# Shaping a minibinder against the Prs antitoxin

The target was the Prs ADP-ribosylating antitoxin from Sphingobium sp. Its binding site combined helices and loops, offering nonpolar side chains and exposed backbone near the C-terminus.

Target sequence: MSELETGARKAQGKGTPPFAYKALYRASPVDRIGVIKKGVAASDLKRFIAALHVDQKVMFDALNLKTATVNKKAANNQPLSTEDSERVLGLAKLVGQLEDMVEESGETDGFDAPEWLSSWLRQPLPALGGVNPIDLLDTMEGQAVVSRALAQIQSGAFA

Starting minibinder: MSEEEKEKEAFKEFKEGAREVHKKKFKEFLKGPPNEEDKFWEELAEEIIKLIEEHPNLPKEFAEELKKKLEEALKKGDIQKIINILQELFKQ

The binder had 92 residues, so every higher residue number below belongs to the target. Initially, binder F26, F29, F40 and W41 surrounded target I153, while binder H22 hydrogen-bonded to the backbone of I153 and Q154. Binder L30, G32 and P34 met target W116.

All structures and outcomes here were computed, not measured. Each design was built from and compared with the reference, meaning the best binder so far.

## 1. H22D, E37L, I79V and Q80L

The predicted verdict on these substitutions was greatly reduced binding. In helix 1, aspartate lost H22's hydrogen bonds to the target backbone, and in helix 2, leucine could not replace E37's bond to target W120. V79 and L80 both rested against P126. The lost polar contacts were plausible causes, though no substitution was isolated.

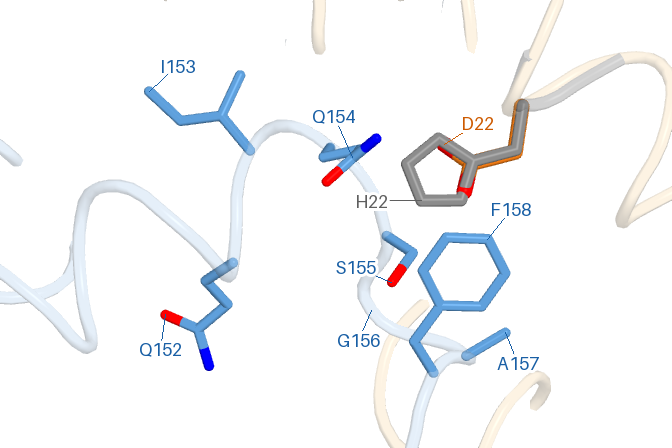
H22D is shown with the old side chain gray, the new one orange and target residues Q152 to F158 blue. In every panel, a dashed line is a polar contact in that particular model; a bond that most other predictions lack is treated as absent in the text.

## 2. N35G and L86Y

The modelled consequence of N35G and L86Y was much weaker binding. Glycine gave up most of the binder loop's contact with target Q123, while tyrosine in helix 4 reached G156. Elsewhere, binder G32 lost its hydrogen bond to W116. These modest shifts did not readily explain so large a drop.

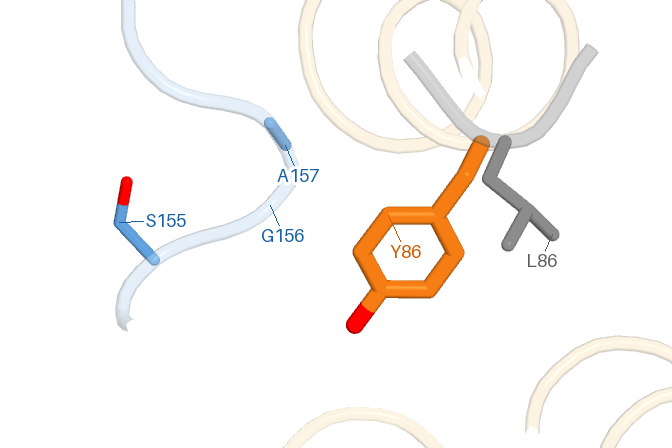
L86Y is shown beside target S155, G156 and A157.

## 3. H22F and G32W

The computed effect of H22F and G32W was unfavorable for binding. Phenylalanine still lay against target I153, Q154 and S155, but lacked histidine's hydrogen-bonding nitrogens. Tryptophan only grazed W116, losing the backbone bond that glycine had made from the loop. Either loss could have mattered.

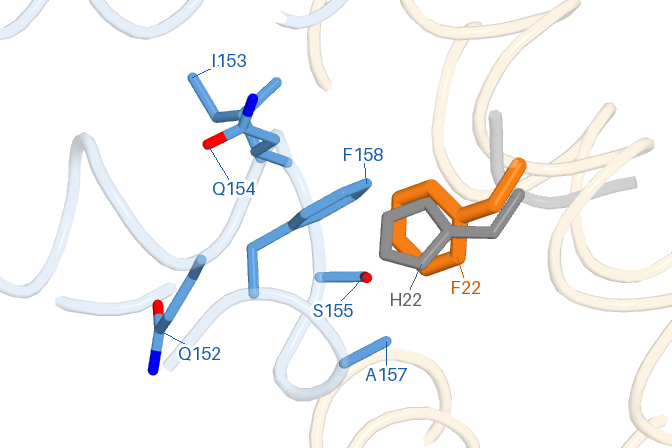
H22F is shown with target residues including I153, Q154 and S155.

## 4. P33D, E46K, Q80A and F90K

Introduced together, these substitutions were a predicted improvement for binding. Binder positions 33 and 46 had no lasting target contact before or after, and A80 only brushed P126. In helix 4, K90 kept phenylalanine's contact with target A157, while binder L89 took over at F158. The contacts offered no clear explanation for the gain. This design became the reference.

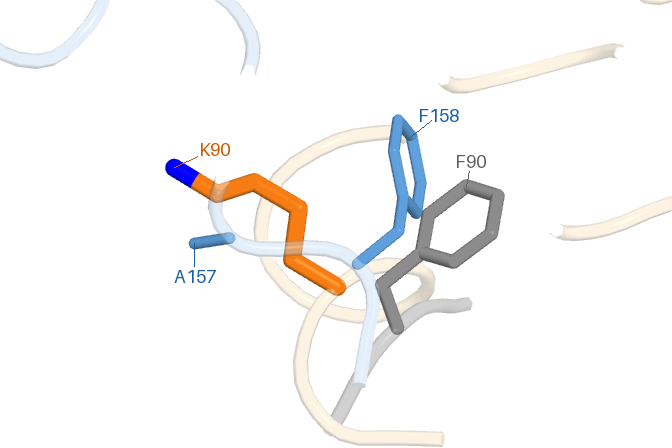
F90K is shown beside target A157 and F158.

## 5. G32I and P34M

For G32I and P34M, the computed verdict was sharply reduced binding. The binder could not be placed reliably, leaving its new contacts unknown. P34 had nestled against target W116, S119 and W120. Glycine permits unusual backbone angles and proline restricts them, so replacing both may have distorted the loop.

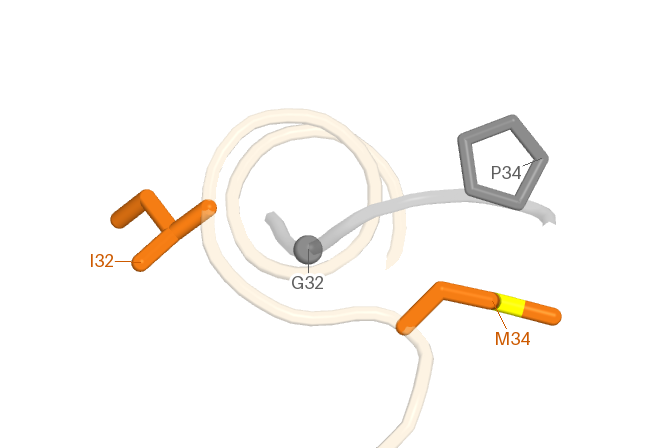
P34M and G32I are shown with the old binder laid onto the new pose, where no target residue is close enough to draw.

## 6. K8E and I79V

The expected consequence of K8E and I79V was roughly preserved binding. Position 8 in helix 1 stayed out of the interface, and the smaller valine still reached target P126. Binder K31 lost a salt bridge to E107, perhaps offset by new helix 4 contacts at G156 and A157. Neither substitution was kept.

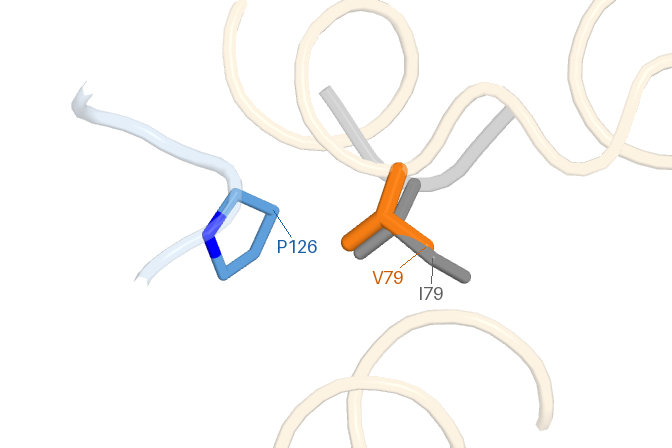
I79V is shown beside target P126.

## 7. L86Y and Q87E

The predicted effect of L86Y and Q87E was slightly favorable for binding. Leucine had made no lasting contact, whereas the longer tyrosine reached target G156 and A157. Glutamate retained glutamine's contact with Q152, and binder H22 regained a backbone bond to Q154 that design 4 had lost. Fuller coverage of the target's tail may have helped in this background, although L86Y had also featured in design 2. Both substitutions entered the reference.

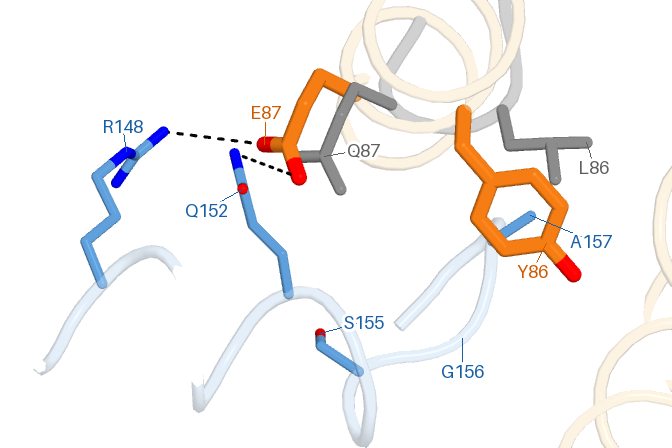
Q87E and L86Y are shown with target residues including Q152, G156 and A157.

## 8. R19W and H22Q

Introduced into this binder, R19W and H22Q were a setback for predicted binding. Tryptophan exchanged arginine's hydrogen bond to the target F158 backbone for contact with A159. Glutamine bonded to the backbone of Q152 and G156 instead of I153 and Q154. Binder F11 and K15 also lost F158, suggesting that the tail sat less snugly along helix 1.

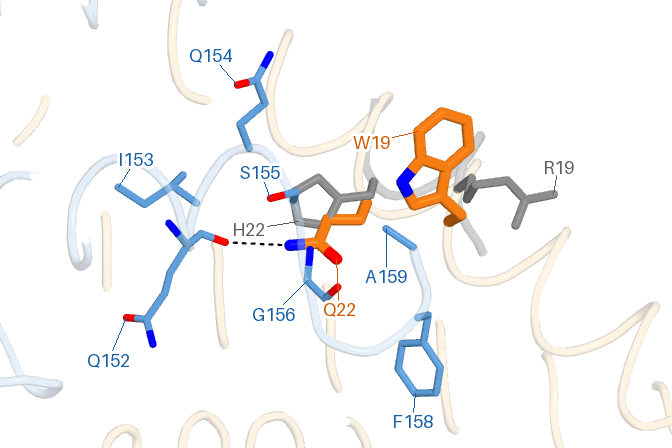
H22Q and R19W are shown with target Q152 to G156, F158 and A159.

## 9. H22N and K46E

The modelled verdict on H22N and K46E was reduced binding. Asparagine kept histidine's bonds to the target backbone and added others at G156 and A157, but no longer lay against Q154 and S155. Binder F11 and R19 lost interactions with F158, while position 46 stayed outside the interface. Histidine's shape may have mattered alongside its polarity, though the charge reversal could also have contributed.

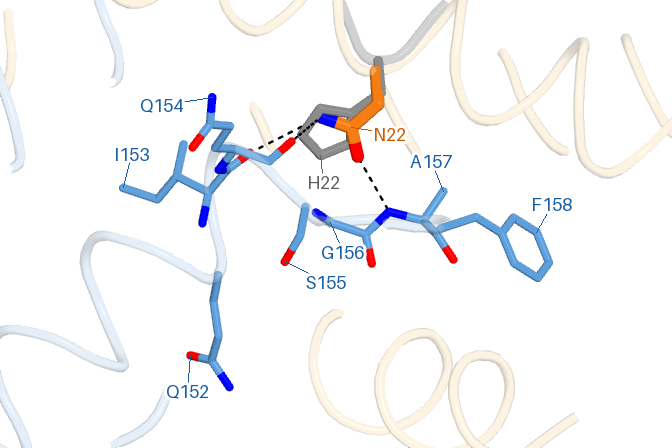
H22N is shown beside target Q152 to F158.

## 10. K27N, P34H, F40L and A80E

The computed consequence of this set was severely weakened binding. Previously, binder K27 had met target S105 and E107, P34 had touched W116 and W120, F40 had met I153, and A80 had skimmed P126. The new placement was too uncertain to interpret. As in design 5, suspicion fell on losing the loop proline, but it was never changed alone.

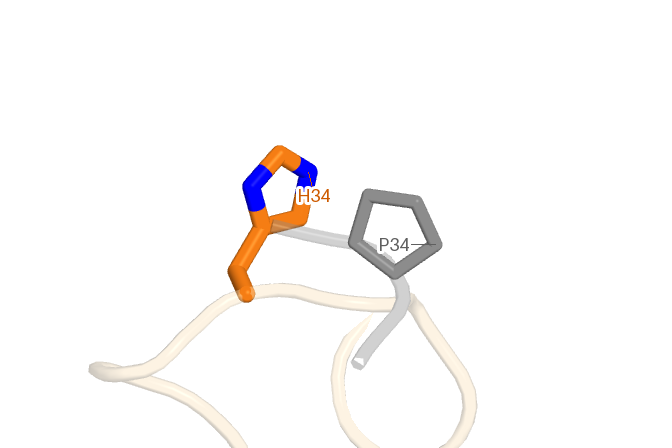
P34H is shown with the old binder laid onto the new pose, with no target residue near enough to draw.

## 11. K25L, K27R, N84E and E87D

The effect of these substitutions was predicted to be unfavorable for binding. Binder positions 25 and 84 remained outside the interface. Arginine kept lysine's contact with target S105 but lost E107, and the shorter aspartate traded packing against Q152 for a hydrogen bond. Binder F11, F14 and R19 all lost interactions with F158, possibly explaining the decline.

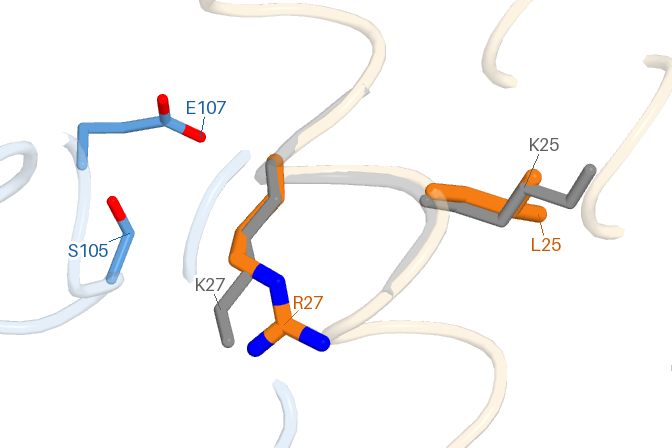
K27R and K25L are shown with target S105 and E107.

## 12. K27R, N35G, I79V and N84E

Added to the reference, this set was about neutral for modelled binding. This time arginine retained both target S105 and E107. Valine maintained contact with P126, glycine loosened contact with Q123, and E84 stayed clear of the target. The binder seemed to tolerate these changes, but none was carried forward.

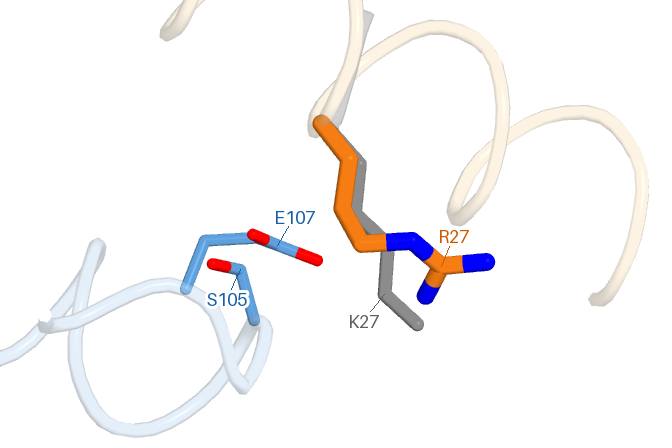
K27R is shown beside target S105 and E107.

## 13. N35G and Y86F

The predicted verdict on N35G and Y86F was slightly improved binding. Glycine again only brushed target Q123. Phenylalanine, lacking tyrosine's hydroxyl, kept A157 but lost G156, which binder K90 picked up. With hydrogen bonds to Q154 and S155 also gone, the contacts did not explain the gain. This design became the reference.

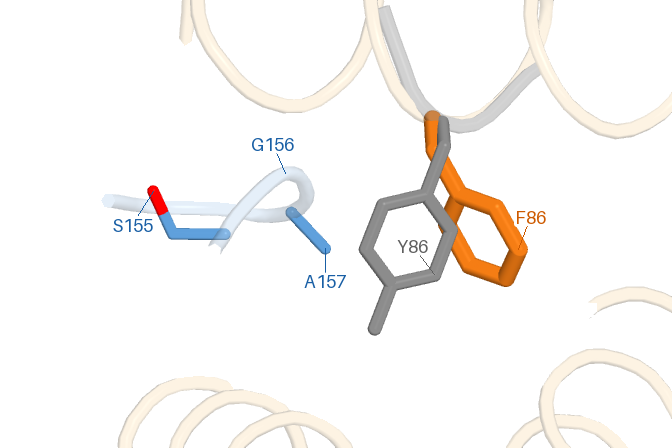
Y86F is shown beside target S155, G156 and A157.

## 14. F26L and F86Y

The expected consequence of F26L and F86Y was slightly strengthened binding. The smaller leucine in helix 1 only skimmed target M101, I153 and Q154, where phenylalanine had fitted closely, but binder L30 now reached M101. The restored tyrosine touched G156 and hydrogen-bonded to the A157 backbone, while binder H22 gained a bond to the S155 backbone. These additions may have outweighed the lost packing. Both substitutions were kept.

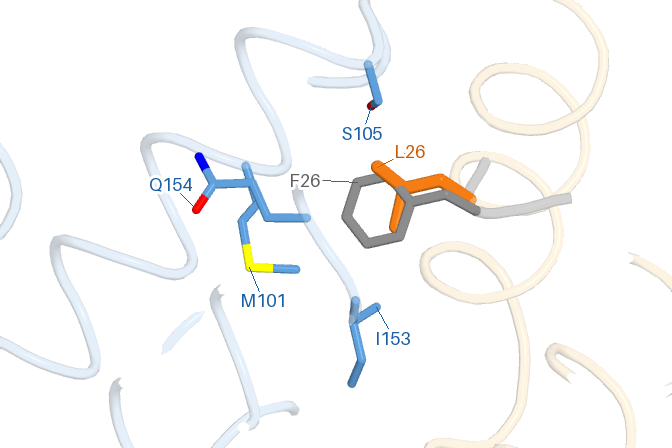
F26L is shown with target M101, S105, I153 and Q154.

## 15. K15N and F29W

Introduced into helix 1, K15N and F29W were a computed setback for binding. Tryptophan kept phenylalanine's contacts with target W116 and I153 and added W120. The shorter asparagine, however, scarcely reached F158, which also lost contact with binder F11 and F14. Disturbing that ring's surroundings may have cost more than tryptophan added.

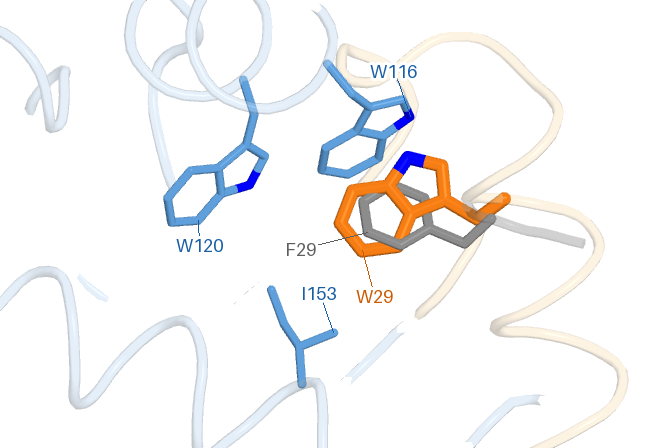
F29W is shown with target W116, W120 and I153.

## What this target wants

Design 14 was the best overall, with far better predicted binding than the start and a confidently modelled interface. It carried F26L, P33D, N35G, E46K, Q80A, L86Y, Q87E and F90K.

Final sequence: MSEEEKEKEAFKEFKEGAREVHKKKLKEFLKGDPGEEDKFWEELAKEIIKLIEEHPNLPKEFAEELKKKLEEALKKGDIAKIINIYEELKKQ

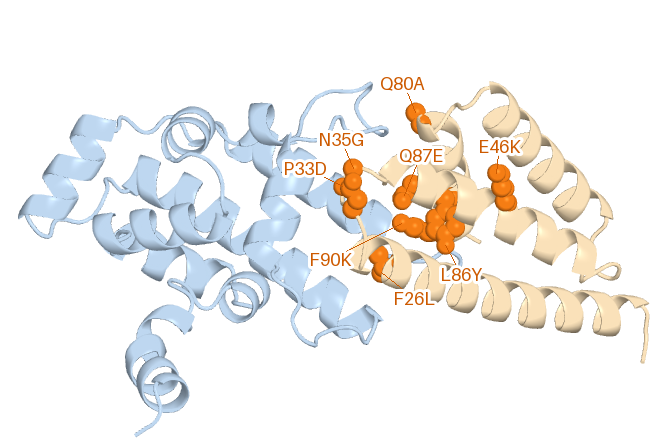
The final complex is shown with the target pale blue, the binder pale orange and side chains that differ from the start as orange spheres.

The predictions favored a binder that held the target's tail by both backbone and side chains. Binder H22, R19 and Y86 supplied hydrogen bonds to that backbone, while F11, F14, K15, A18 and L89 surrounded target F158 with rings and aliphatic chains. Aromatic F29, F40 and W41 covered target I153. Binder L30, G32 and P34 engaged W116, E37 bonded to W120, and the branched I79 and I83 met P126.

Because substitutions always came in groups, individual preferences remained inferences. The predictions favored histidine at binder position 22, glycine at 32, proline at 34 and, in later backgrounds, an aromatic ring at 86, with room for smaller residues at 26, 35 and 79. They argued against reshaping the loop beside target W116 or loosening the enclosure of target F158, even in exchange for new contacts elsewhere.